Nanobody side chains at the surface of sigma-70 region 4

A surface that mixes hydrophobic side chains with charges of both signs asks a binder to cover the greasy patches without stranding polar groups away from water. Region 4 of sigma-70 from Lachnospiraceae posed this problem for a nanobody at a largely helical site. Structures and binding effects alike were computed rather than measured.

Target sequence: MEAFVEKGNLFLLYSGLLKEKQRQIYEYHILEDMSFTEIGLEMGITRQAAQAVFRKADEKLKFIEENLHLAEKWLSIRRCAEEIQNKARDAEIKALAGEIIHGI

Starting nanobody: QVQLVESGGGLVQPGGSLRLSCAASGFRFMLFFMYWVRQPPGKGLEWVSGISNFGGSPIYADSVEGRFTIIRDNDKKMVYLQMTSLKTEDTAVYYCAKGFGFGSLRRLSYEGQGTQVTVSS

Residues were numbered sequentially along each chain, without an antibody numbering scheme. Each design was made from, and compared with, the working design, meaning the best one up to that point.

The R28Y variant showed greatly reduced predicted binding. Binder Arg28 had formed a salt bridge with target Asp33, hydrogen-bonded to the backbone of target His29 and Ile30, and rested against target Phe4. Tyrosine lacks the positive charge, a likely cost, although the variant could not be placed reliably on the target.

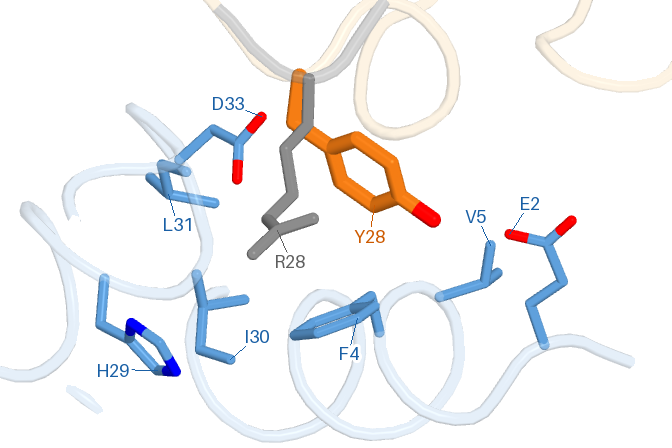
R28Y laid onto the earlier pose near target Phe4, Ile30 and Asp33, with the old side chain gray, the new one orange and target residues blue. Each close-up shows one of several predicted models, with close polar atoms joined by dashes; the text follows the consensus of the predictions, so the two can differ.

Owing to F33Y/F102M, the modelled complex weakened sharply. Binder Phe33 had lain against target Arg78, Ile101 and His102, and binder Phe102 against target Asn9, Leu13 and Trp74. One position gained a hydroxyl and the other lost its ring, but no dependable structure emerged and the two effects could not be separated.

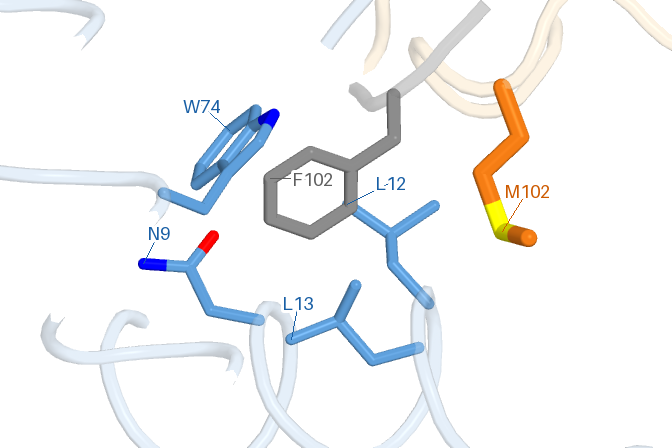
F102M with target Asn9, Leu12, Leu13 and Trp74.

With Y35T/L105Q in place, the binder was predicted to fall far short of the working design. Binder Tyr35 had packed against and hydrogen-bonded to target His102, while binder Leu105 met target Ile104. The new geometry was uncertain, but threonine may have been too short, or glutamine too polar, to replace those contacts.

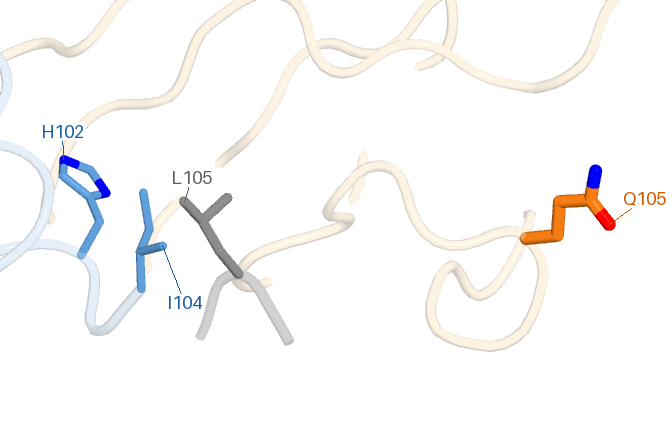
L105Q laid onto the earlier pose beside target His102 and Ile104.

If tested, R28M would be expected to come out far behind the working design. Methionine is long and flexible like arginine, but offers no charge to target Asp33 and no side-chain donors to the nearby backbone. No binding mode was well defined, and the result suggested that length alone was insufficient.

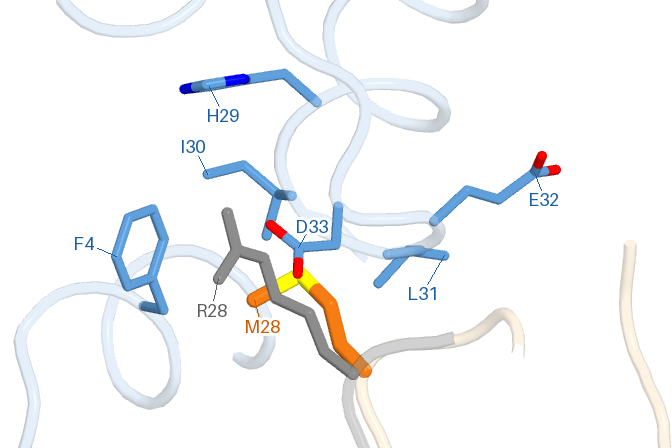
R28M laid onto the earlier pose near target Phe4, His29, Ile30 and Asp33.

The S57R variant showed much poorer computed binding. Binder Ser57 had hydrogen-bonded to target Glu82 and sat against target Ile101. Arginine might have paired with that glutamate, but its bulk or its proximity to target Arg78 may have interfered. Without a trustworthy structure, the cause remained open.

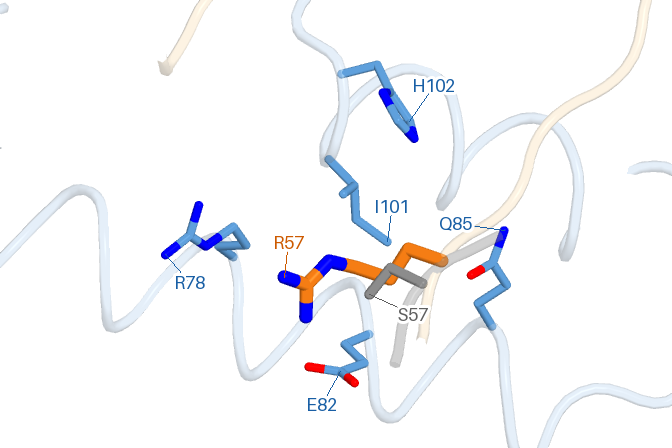
S57R with target Arg78, Glu82, Gln85 and Ile101.

Owing to N53E, the predicted complex strengthened. The hydrogen bond from binder Asn53 to target Arg78 became a salt bridge from Glu53. This charge pairing apparently outweighed the loss of packing between binder Arg28 and target Ile30, and between binder Phe102 and target Asn9. N53E was carried forward.

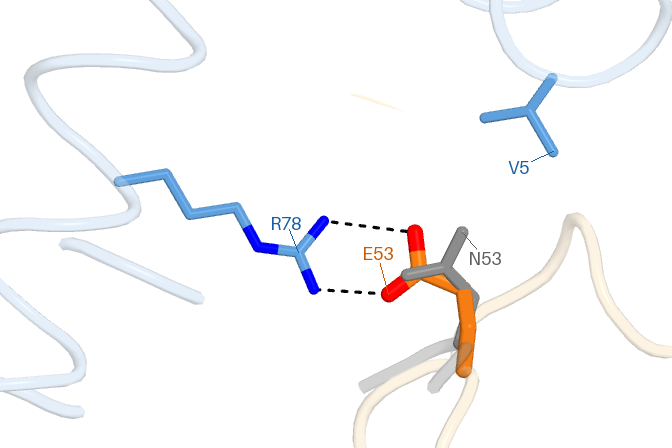
N53E with target Val5 and Arg78.

With F33W/Y35H in place, the modelled binder underperformed the working design by a wide margin. Both original rings had contacted target His102, and the variant had no convincing placement. Tryptophan may have crowded the site, or the shorter histidine may have missed the hydrogen bond made by binder Tyr35.

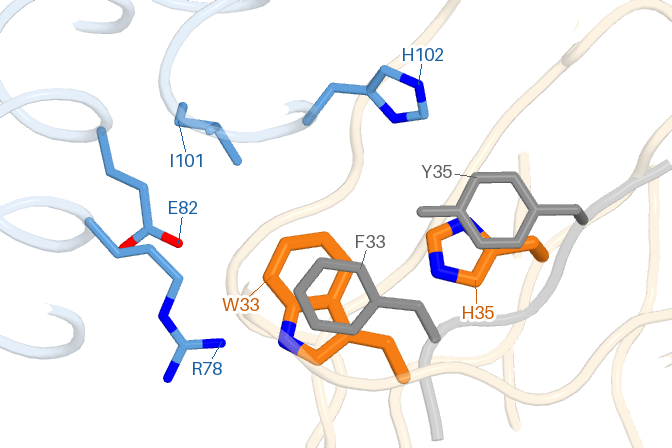
F33W/Y35H with target Arg78, Glu82, Ile101 and His102.

F102L was predicted to come out about level with the working design. Leucine packed against target Trp74 as binder Phe102 had, suggesting that this contact did not require an aromatic ring. The mutation was not retained.

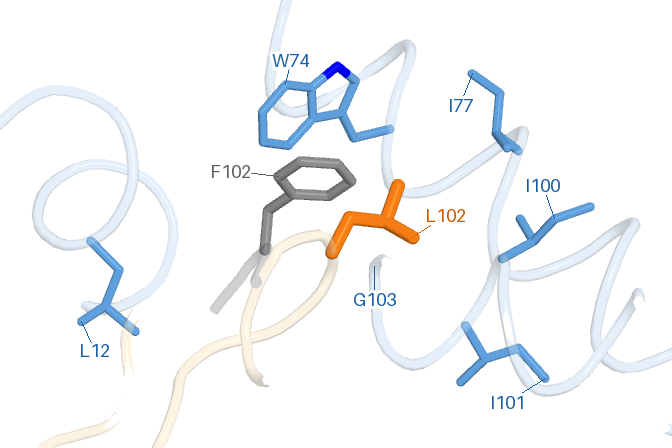
F102L with target Leu12, Trp74 and Ile77.

The G103R variant showed essentially unchanged predicted binding. Binder Gly103 had only grazed target His102 and Gly103, and arginine added equally faint contacts with target Leu12 and Leu13. There seemed to be room for a large side chain, but the charge found no partner. Glycine stayed in the working design.

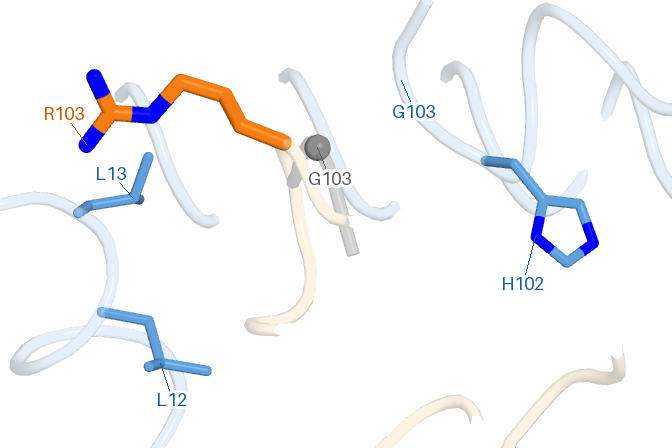
G103R with target Leu12, Leu13, His102 and Gly103.

Owing to R28M/R107V, the computed complex weakened greatly. Binder Met28 still lay against target Phe4 and Asp33 and kept the main-chain hydrogen bond to target Leu31, but the salt bridge and the bonds to target His29 and Ile30 disappeared. Binder Val107 lost only a glancing contact with target Leu12. Given the earlier result for R28M alone, position 28 was the likelier cause.

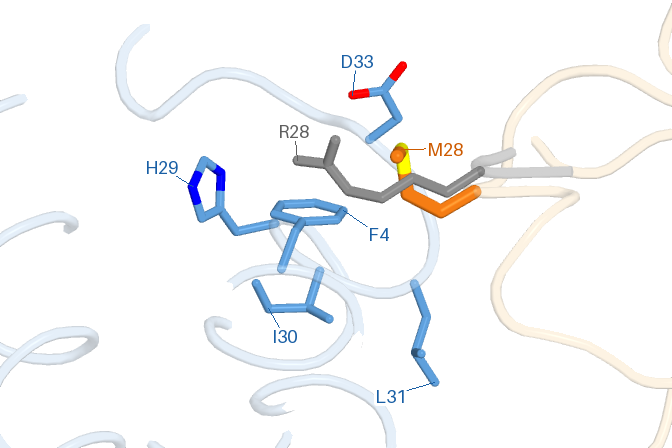
R28M with target Phe4, His29, Ile30, Leu31 and Asp33.

With F33D/S104Y in place, the binder was predicted to trail the working design. Aspartate formed a salt bridge with target Arg78 but gave up the ring's packing against that residue and target Ile101 and His102. Binder Tyr104 settled against target Gly103. Among other shifts, binder Arg106 gained a bond to the backbone of target His102, and binder Leu105 left target Ile104. The gains apparently did not repay the lost packing, though neither mutation was examined alone.

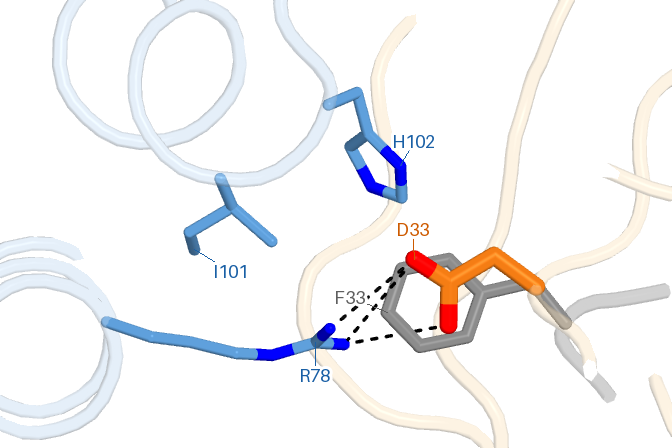
F33D with target Arg78, Ile101 and His102.

If tested, S52D/S104G would be expected to finish ahead of the working design. Binder Ser52 had scarcely reached target Arg78, whereas Asp52 joined binder Glu53 in salt-bridging it, despite the like charge of target Glu82 nearby. Binder Gly104 made no lasting contact, and binder Phe102 gained packing against target Asn9 and Ala71. Either the ion pair or added loop flexibility could have helped, and both mutations were carried forward.

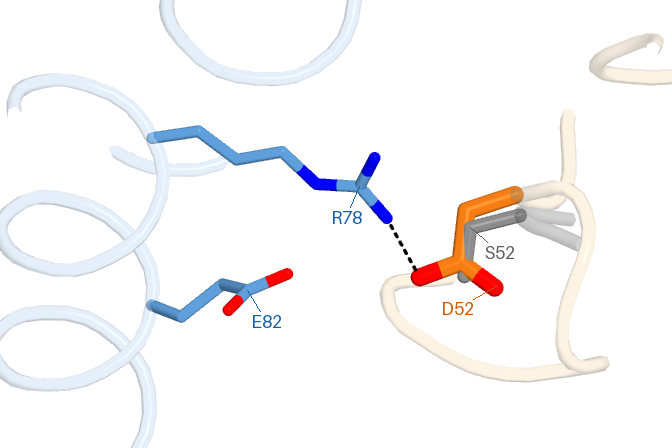
S52D with target Arg78 and Glu82.

The R28M variant of this new working design showed severely reduced predicted binding. Binder Arg28 had still paired with target Asp33 and bonded to the backbone of target Ile30, and its replacement left no reliably defined complex. The acidic pair facing target Arg78 evidently could not compensate.

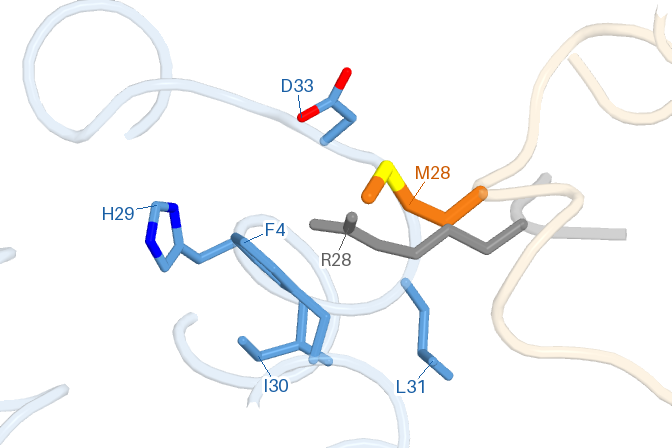
R28M beside target Phe4, Ile30, Leu31 and Asp33.

Owing to L31I/G103W, the modelled complex grew stronger. Binder Leu31 had touched target Phe4 and Val5, whereas isoleucine met target Leu31. Binder Trp103 hydrogen-bonded to the backbone of target Leu12, an interaction suited to its indole NH. Binder Phe100 gained packing against target Asn9 and Leu13, while binder Phe102 lost target Asn9 and Ala71. Both mutations were kept, with their separate contributions unresolved.

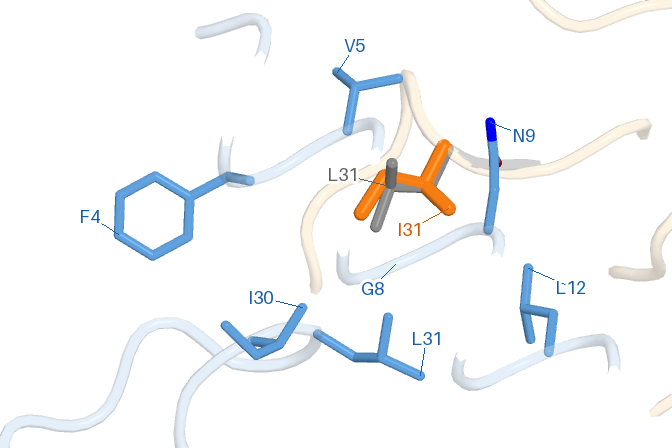
L31I with target Phe4, Val5, Ile30 and Leu31.

With F33Y/W103G in place, the binder was computed to lag far behind the working design. Binder Tyr33 preserved the ring's packing and added hydrogen bonds to target Arg78 and the backbone of target Ile101. However, the bond from binder Trp103 vanished, as did contacts from binder Phe32, Ser57 and Phe100 to target Leu12, Gln85 and Asn9, respectively. These losses may have dominated, but the hydroxyl could also have been costly, since both designs containing F33Y fared poorly.

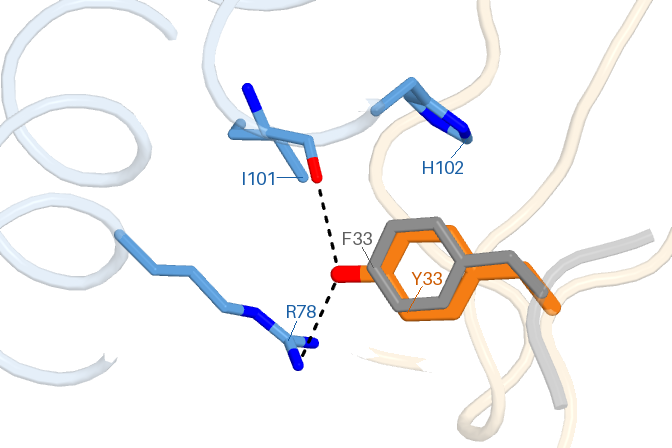
F33Y with target Arg78, Ile101 and His102.

S57Y/G104S was expected to come out behind the working design. Binder Tyr57 traded serine's hydrogen bond with target Gln85 for one with target Asn86 and added packing against target Glu82. Binder Ser104 merely brushed target His102, while the adjacent binder Trp103 lost its bond to target Leu12. Bulk at position 57 or a shift in the loop might have been responsible.

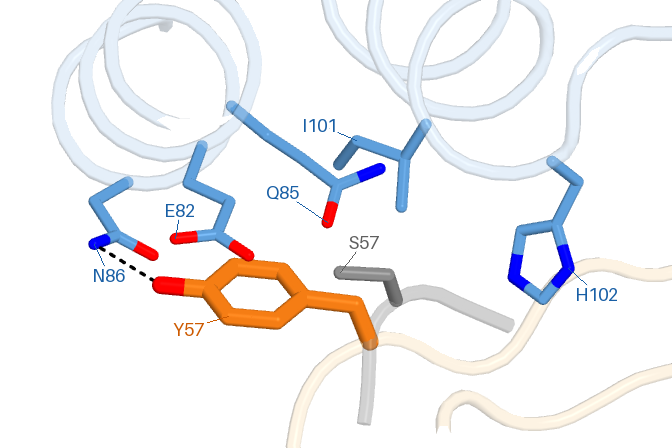
S57Y with target Glu82, Gln85, Asn86 and Ile101.

The F32A variant showed a large drop in predicted binding. Binder Phe32 had covered target Leu12 and Leu31, a hydrophobic pair that a methyl group probably could not span. The variant's position on the target was uncertain, and phenylalanine was retained.

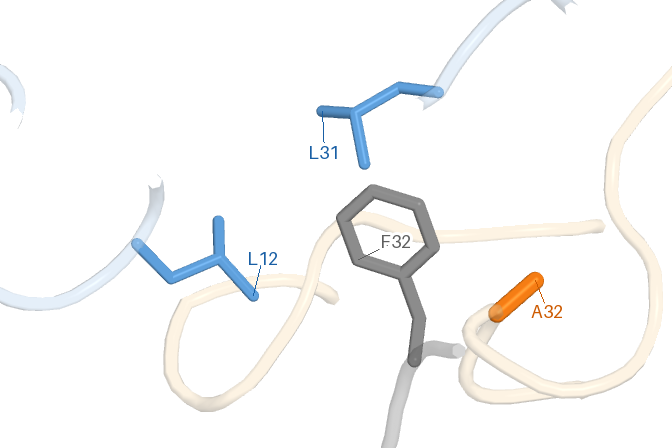
F32A with target Leu12 and Leu31.

The best design overall carried L31I/S52D/N53E/G103W/S104G. It was predicted to bind far better than the starting nanobody, with moderate confidence in the modelled interface.

Final nanobody: QVQLVESGGGLVQPGGSLRLSCAASGFRFMIFFMYWVRQPPGKGLEWVSGIDEFGGSPIYADSVEGRFTIIRDNDKKMVYLQMTSLKTEDTAVYYCAKGFGFWGLRRLSYEGQGTQVTVSS

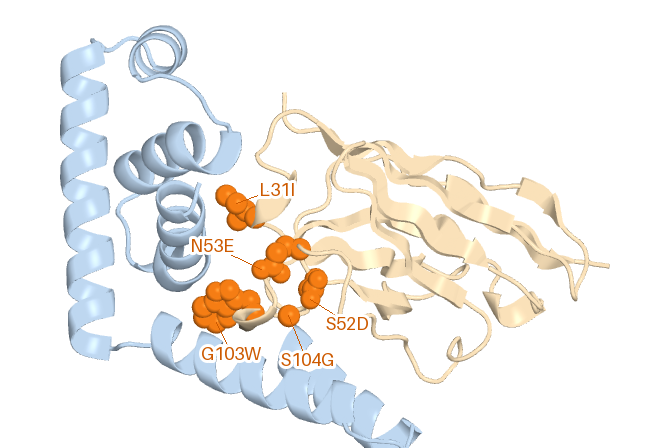
The final complex, with the target pale blue, the binder pale orange and side chains that differ from the start as orange spheres.

The predictions favored complementary charges at two places: binder Arg28 facing target Asp33 and the neighboring backbone, and acidic side chains at binder positions 52 and 53 facing target Arg78. They also favored hydrophobic packing, with binder Phe32 on target Leu12 and Leu31, and binder Phe33 on target Arg78, Ile101 and His102. Binder Tyr35 supplied a ring and a hydrogen bond to target His102, and either phenylalanine or leucine served at binder position 102 against target Trp74. The preferred binder also had a small serine at 57, Ile31, a hydrogen-bonding Trp103 and Gly104, although the last three, like Asp52, were supported only by paired mutations. The predictions argued against removing the charge at binder position 28, truncating 32 or placing a bulky residue at 57, and every design that altered 33 or 35, always alongside another mutation, fell behind.